The surface this binder covers is a patch of aromatic side chains, edged by lysines, where a helix meets a set of strands. It belongs to a PepSY-like beta-lactamase-inhibitor from Bacteroidota.

Target sequence: MKKIFILLAASVVTLAANAQNITQVSKKEMKHEKHQEKKNERKELRKLEGTEASYQSKEAFLEAFPNATDVNWSRDKFYDIASFNLNGIHQTAYYDYKSELVGTVIPKTFSDLPASAQKWIDKKYAGYEKGRVILFDDNEYNETDMMLYGLQFQDEDNYFIELQKGTSDIVLQVTPEGNVFYFTEVK

The starting design, a helical minibinder of 69 residues: QRFAELFAQLKNGDDFDPEAVADFLRLIDEEGERTGDREYWAEQRRQYFNQLALTPEERRRVRAAEAAR

Predicted starting complex, target first:
């Protein structure tokens, strides 16, 4: 349902570059493209005060996830975090300083990645052992950027896969369109 | 466009070529100098390099190729 906007957001840097080259158009459209590039600039995360998840985050969660069970709350530097079960799947919801849903982390498998990304990773990373796979399901109505693995990324849907070989333990970012990016090392 | 075509060849090519990747990155740096839009082209460099999704060994070989210039 929300994936149309996320697909546009997930490709914004590439789309903006392509739009600049493809359109060759009026000043109005060039100004629009510059605004889109500016929208893609990363925003500073707001630190939370105190050690416990806010009442407001808990209320927002109950409204959004009324059928969740086994709910456990924590607070980290930037987010109120709900760990919960829904439809047999253990998930994590992240709430920002305004107690607005940033998105959810959902466990996945390698076969859940876009097929083109699966083929590409198998070829490029032959010999690497596949580890944890997650989907970050972004809340398109909240522009707060997310931080995973200690690194901020744009507020859009992304898969992340851990790969290990010898002492190398890395994370790749995979868009819903199947584009694969180096993200970071596991620390 | 020129960079997108070069990128596609590097990303989807059968053989990894650290010299070709280093040359691609240099062309991006030269475009930043030519246009004066260094901040934009520095971000393009980062985006293209991350999207190559090079293994740790490949990244080391590219850095060596860049240093040899």
């Amino acid at each position: 349902m929300k994936k149309i906007f996320i697909l546009l957001a997930a490709s914004v840097v590439t789309l903006a570059a392509n739009a600049q080259n493809i359109t060759q158009v009026s000043k109005k459209e060039m100004k629009h493209e510059k605004h889109q590039e500016k929208k893609n600039e990363r925003k500073e995360l707001r630190k939370l005060e105190g050690t416990e998840a806010s009442y407001q985050s808990k209320e927002a969660f109950l409204e959004a996830f009324p059928n969740a069970t086994d709910v456990n709350w924590s607070r980290d530097k930037f987010y109120d975090i709900a760990s919960f079960n829904l439809n047999g799947i253990h998930q994590t919801a992240y709430y920002d300083y305004k107690s607005e849903l940033v998105g959810t982390v959902i466990p996945k498998t390698f076969s859940d990645l876009p097929a083109s990304a699966q083929k590409w990773i198998d070829k490029k990373y032959a010999g690497y052992e596949k580890g944890r796979v997650i989907l970050f399901d972004d809340n398109e109505y909240n522009e707060t950027d997310m931080m995973l693995y200690g690194l901020q990324f744009q507020d859009e849907d992304n898969y992340f896969i851990e790969l290990q070989k010898g002492t190398s333990d890395i994370v790749l970012q995979v868009t819903p369109e199947g584009n694969v990016f180096y993200f970071t090392e596991v620390k | 466009q020129r960079f997108a075509e070069l990128f596609a060849q590097l990303k989807n090519g059968d053989d990894f070529d650290p010299e070709a990747v280093a040359d691609f990155l240099r062309l991006i740096d030269e475009e930043g100098e030519r246009t004066g839009d260094r901040e934009y082209w520095a971000e393009q460099r980062r985006q293209y390099f991350n999207q190559l999704a090079l293994t740790p060994e490949e990244r080391r070989r590219v850095r060596a190729a860049e240093a040899a210039r």

The binder meets the patch mainly through the end of helix 3, the following loop and the start of helix 4, with further contacts from K11 in helix 1 and nearby D14. Structures and outcomes here are computed rather than measured, with each effect drawn from comparing modelled interfaces.

Problem: What does A53R do in the binder's loop after helix 3?

Solution: Predicted affinity decreases sharply. A53 nestles against target W120, V180 and F181, and its backbone hydrogen-bonds to target Y125. With arginine, no reliable complex emerges, probably because a long, charged chain cannot fit this hydrophobic spot.

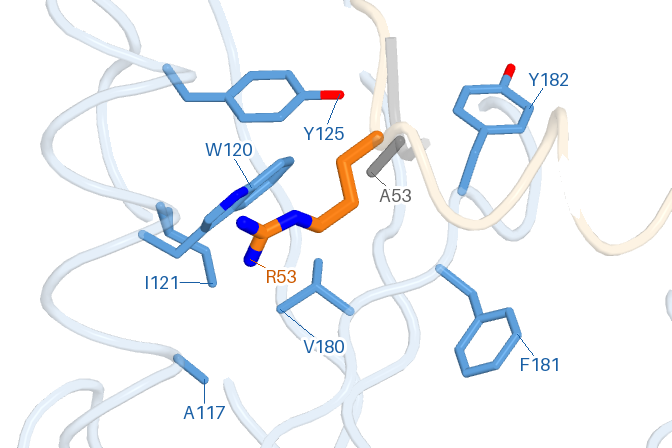
A53R overlaid on the earlier pose near target W120, V180 and F181, with the old side chain gray, the new one orange and target residues blue. Each close-up shows one of several predicted models, with close polar atoms joined by dashes; the text counts only contacts that most of the models share.

Problem: How does Q51M, in helix 3, fare?

Solution: Predicted binding is greatly reduced. Q51 rests on target F181. Methionine often suits aromatic neighbors, yet the binder's placement becomes uncertain, suggesting that the polar amide matters.

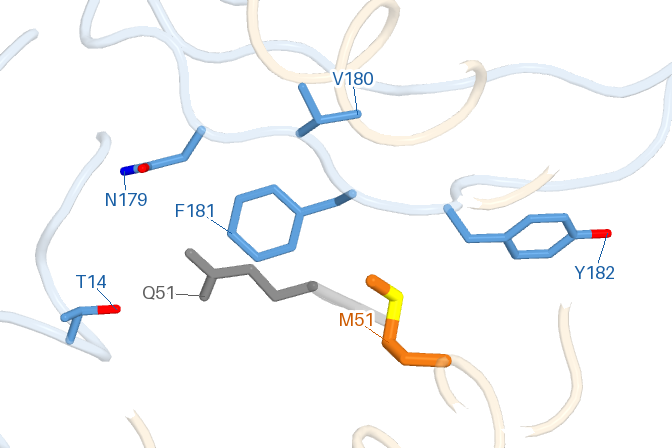
Q51M overlaid on the earlier pose, beside target N179 and F181.

Problem: What about Q44F/A53D, in helix 3 and the following loop?

Solution: Predicted affinity falls steeply, and no dependable pose remains. Q44 has no regular partner, whereas aspartate puts a charge into the hydrophobic site of A53. That is the likelier cause, though neither edit is tested alone.

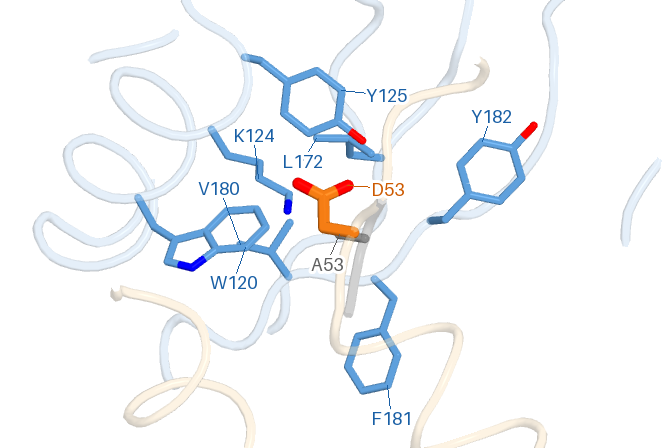
A53D overlaid on the earlier pose, among target W120, Y125 and F181.

Problem: How does A53V compare with the starting design?

Solution: Predicted binding is much weaker, with no clear docking position. Valine keeps alanine's hydrophobic character, so even its small branch appears to crowd target W120, V180 and F181.

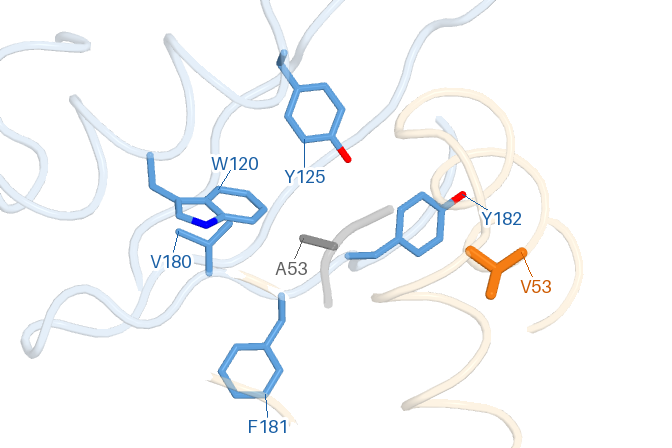
A53V overlaid on the earlier pose, facing target W120, V180 and F181.

Problem: What happens when Q51N shortens a helix 3 side chain by one carbon?

Solution: Predicted affinity increases greatly, and this variant becomes the current lead. N51 lies against target F181, as glutamine does, but the binder repositions. The contacts alone do not explain the gain; a shorter amide may allow a better fit.

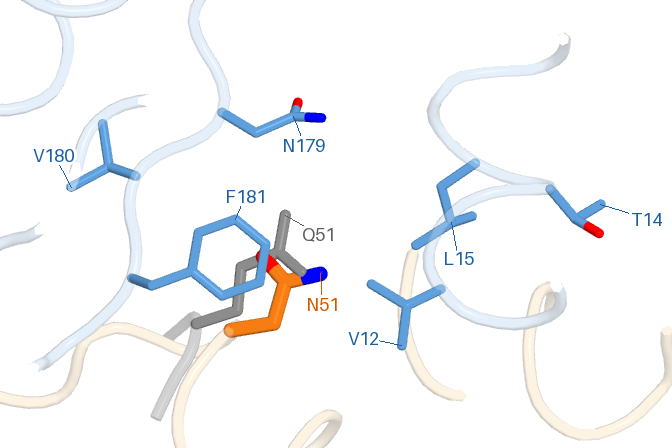
Q51N beside target N179, V180 and F181.

Problem: What does the loop edit A53L do to this new lead?

Solution: It greatly reduces predicted binding. Alanine's fit against target W120, V180 and F181 gives way to an uncertain pose. Leucine is uncharged, so size is again the likely obstacle.

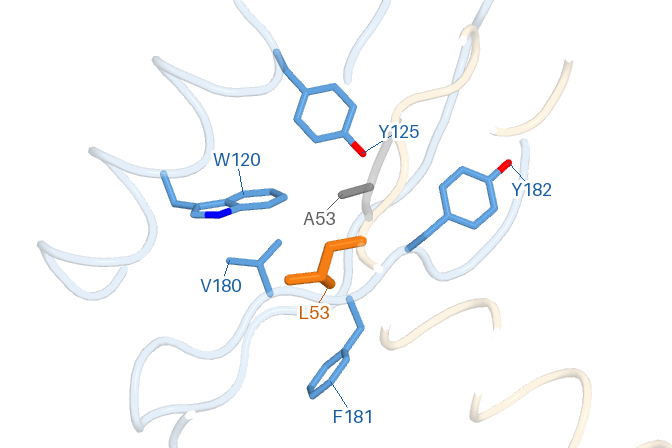
A53L among target W120, Y125 and F181.

Problem: And T55L, further along the same loop?

Solution: Predicted affinity drops heavily. T55 leans on target Y125, while the leucine variant finds no convincing placement. Threonine's compact shape or its hydroxyl may be needed here.

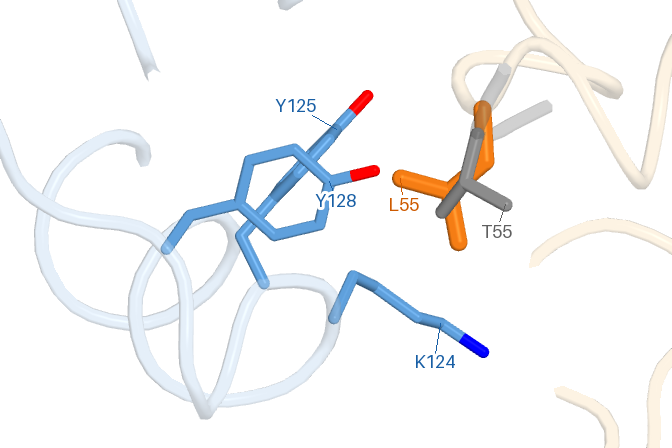
T55L near target K124, Y125 and Y128.

Problem: What follows when Y48F removes a hydroxyl from helix 3?

Solution: Predicted binding is strongly reduced. Y48 has no consistent target contact, but F48 meets target L15 and the binder moves. Binder K11 and N12 gain backbone hydrogen bonds to target W120 and K123, respectively, while K11 loses its packing on W120 and its bond to the target V180 backbone. Those losses seem to outweigh the gains.

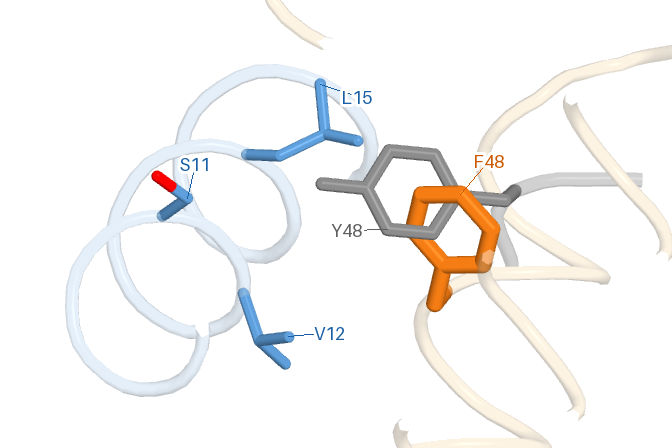
Y48F with target S11, V12 and L15.

Problem: How do the two loop edits D14W/A53L fare together?

Solution: Predicted affinity decreases markedly, leaving no trustworthy pose. D14 only grazes target K123 in the current lead. A53L alone already disrupts the modelled complex, so this says little about tryptophan.

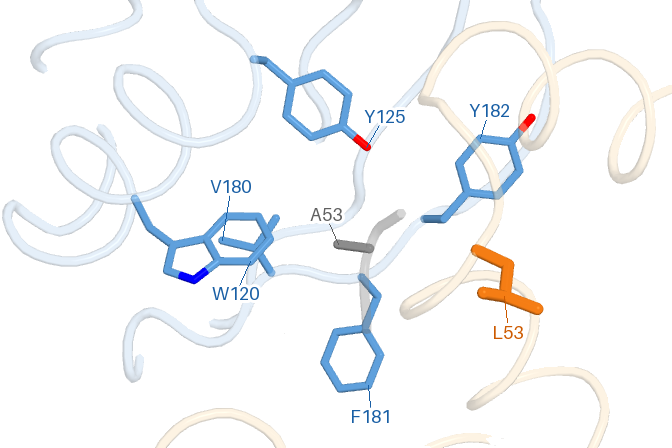
A53L overlaid on the earlier pose, near target W120, V180 and F181.

Problem: What comes of D14E/L52Y, pairing a loop edit with one at the end of helix 3?

Solution: Predicted binding is far weaker, and the binder has no settled position. D14 brushes target K123, and L52 skims target W120 and K124. Such light contacts do not explain the loss, and the edits cannot be separated.

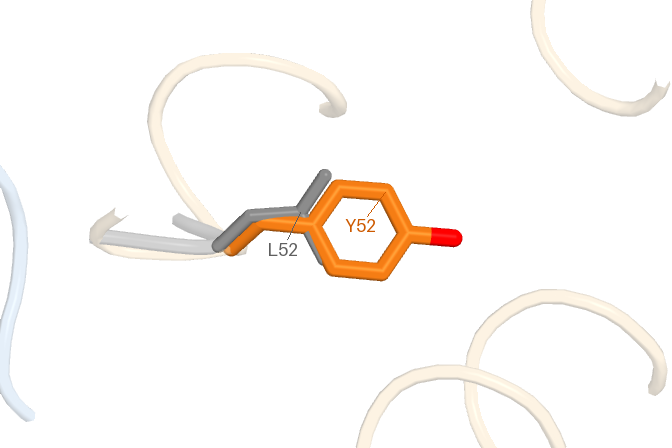
L52Y, with no target residue close enough to be drawn.

Problem: What is the effect of a larger ring in helix 3, Y40W?

Solution: Predicted affinity decreases by a wide margin. Y40 lacks a stable target partner, while W40 reaches target I4 in an altered pose. As with Y48F, a contact near the target's N-terminus may draw the binder out of a better arrangement.

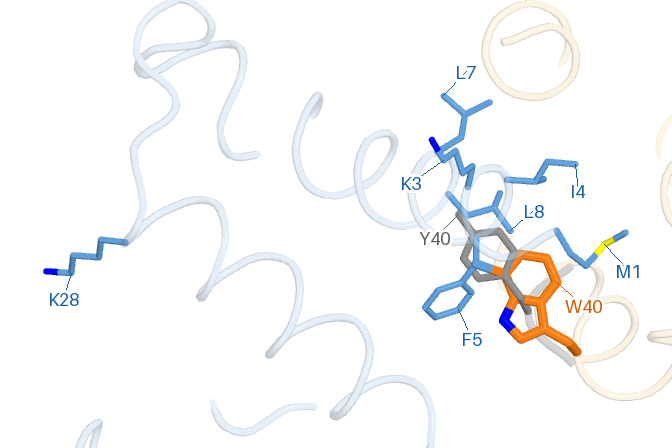
Y40W near target I4, F5, L7 and L8.

Problem: What does Q47Y, also in helix 3, do?

Solution: Predicted binding is improved, and the current lead now carries Q47Y/Q51N. Q47 makes only glancing contact with target A9, Q154 and F181, whereas Y47 packs against F181. The binder shifts, and its K11 and N51 both gain hydrogen bonds to target N179. Pairing the aromatic rings plausibly helps align these polar groups.

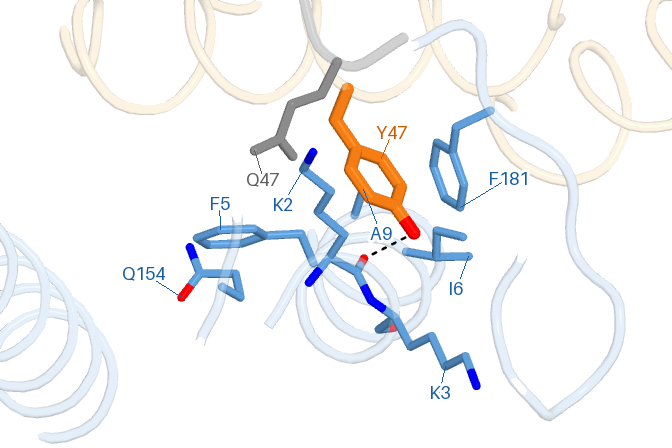
Q47Y with target A9, Q154 and F181.

Problem: How does the design respond to K11A in helix 1?

Solution: Predicted affinity falls sharply. K11 lies along target W120 and hydrogen-bonds to target N179 and the V180 backbone. Alanine has neither the reach nor the amino group, which likely explains why no reliable pose survives.

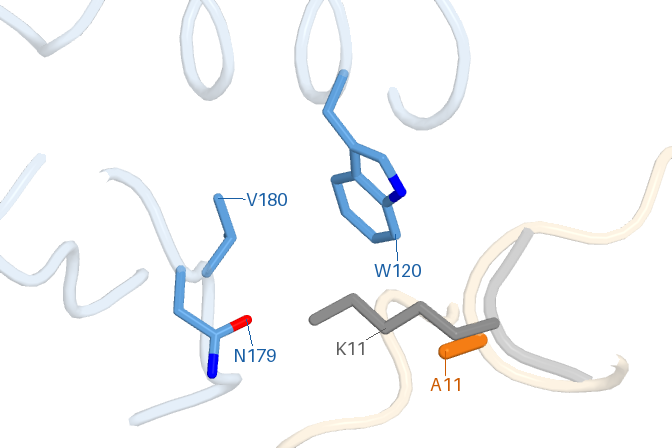
K11A overlaid on the earlier pose, with target W120, N179 and V180.

Problem: What if T55S trims a methyl group from the loop?

Solution: Predicted binding is greatly reduced, and threonine's contact with target Y125 gives way to uncertain docking. Serine keeps the hydroxyl and leucine offers hydrophobic bulk, yet neither substitutes, pointing to threonine's particular branched shape.

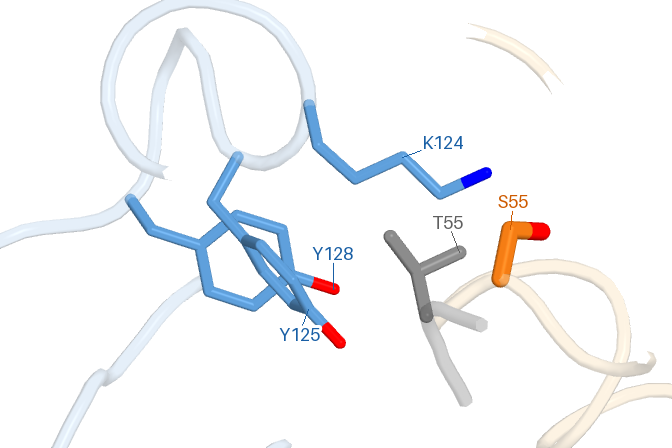
T55S overlaid on the earlier pose, beside target K124, Y125 and Y128.

Problem: Where does N50W, in helix 3, leave the design?

Solution: Predicted affinity is much lower, with no well-defined complex. N50 forms a backbone-to-backbone hydrogen bond with target Y182. Tryptophan could in principle do the same, but its bulk may hold the chains apart.

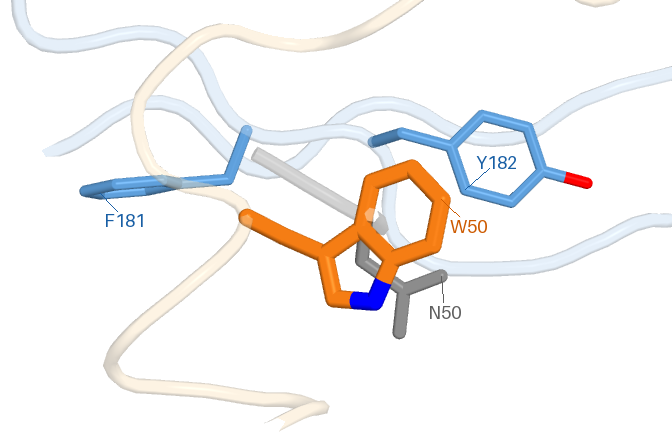
N50W next to target F181 and Y182.

Problem: What do the new charges of Q9R/Q44E do in helices 1 and 3?

Solution: Predicted affinity increases, and both edits join the current lead. Q44 scarcely reaches target A9, but E44 forms a salt bridge with target K39 as the pose adjusts. Binder position 9 has no lasting target contact before or after. The bridge is a plausible cause, although no variant isolates it.

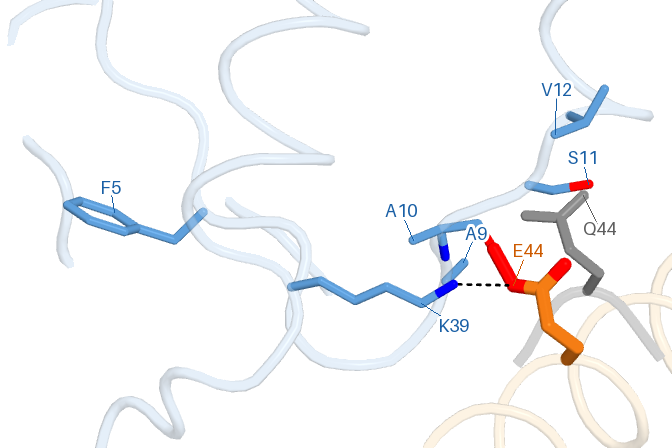
Q44E with target A9, V12 and K39.

Problem: How does the loop edit L54F play out?

Solution: Predicted binding is strongly reduced. F54 keeps leucine's backbone hydrogen bond to target Y125 and adds packing against target K124. However, the binder moves, and its K11 and N51 lose their bonds to target N179, apparently a poor trade.

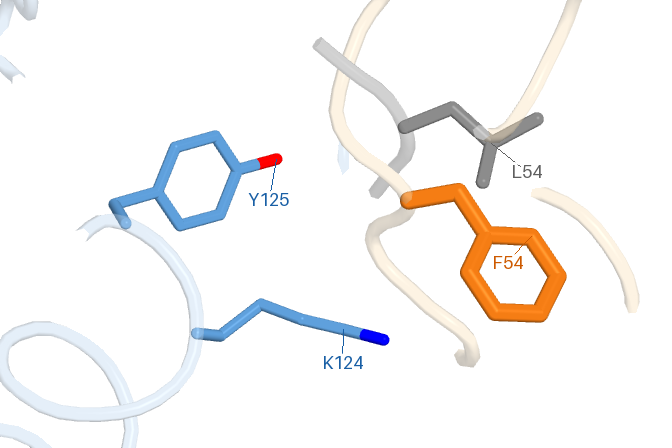
L54F beside target K124 and Y125.

The best design overall carries Q9R/Q44E/Q47Y/Q51N. Its interface is modelled with confidence, and its predicted affinity is far above that of the starting design.

Final sequence: QRFAELFARLKNGDDFDPEAVADFLRLIDEEGERTGDREYWAEERRYYFNNLALTPEERRRVRAAEAAR

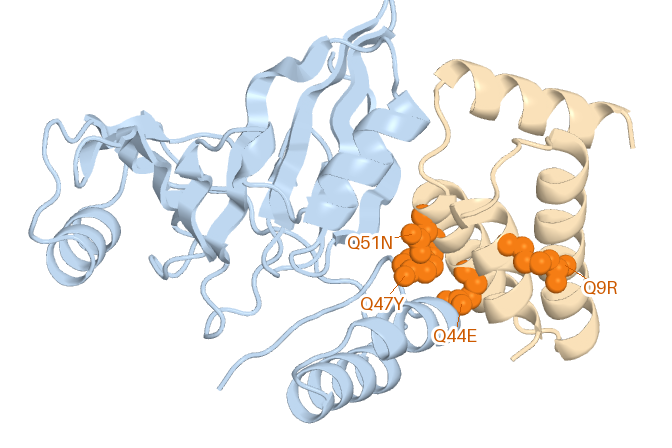
The whole final complex, with the target pale blue, the binder pale orange and side chains that differ from the start as orange spheres.

For this target, the predictions favor a compact binder loop against the aromatic patch: alanine at 53 beside target W120, V180 and F181, leucine at 54, and threonine at 55 against target Y125. In helix 3, they favor asparagine over bulky tryptophan at 50, where the backbone pairs with target Y182, along with an aromatic ring at 47 and a short amide at 51, both on target F181. A long lysine at 11 spans target W120 and joins binder N51 in bonding to target N179.

Around that center, the best design sets acidic D14, E44 and E58 against target K123, K39 and K124, respectively. Binder P56 and R59 cover target I170 and Y182, although these two positions, like E58, are untested.

The predictions argue against enlarging binder position 53, shortening 11, or replacing the threonine at 55. They also discourage the aromatic swaps tried at 40, 48 and 54, each of which gains a contact while moving the binder into an apparently poorer pose. An added contact seems to help only when it preserves the packing and hydrogen bonds at the center.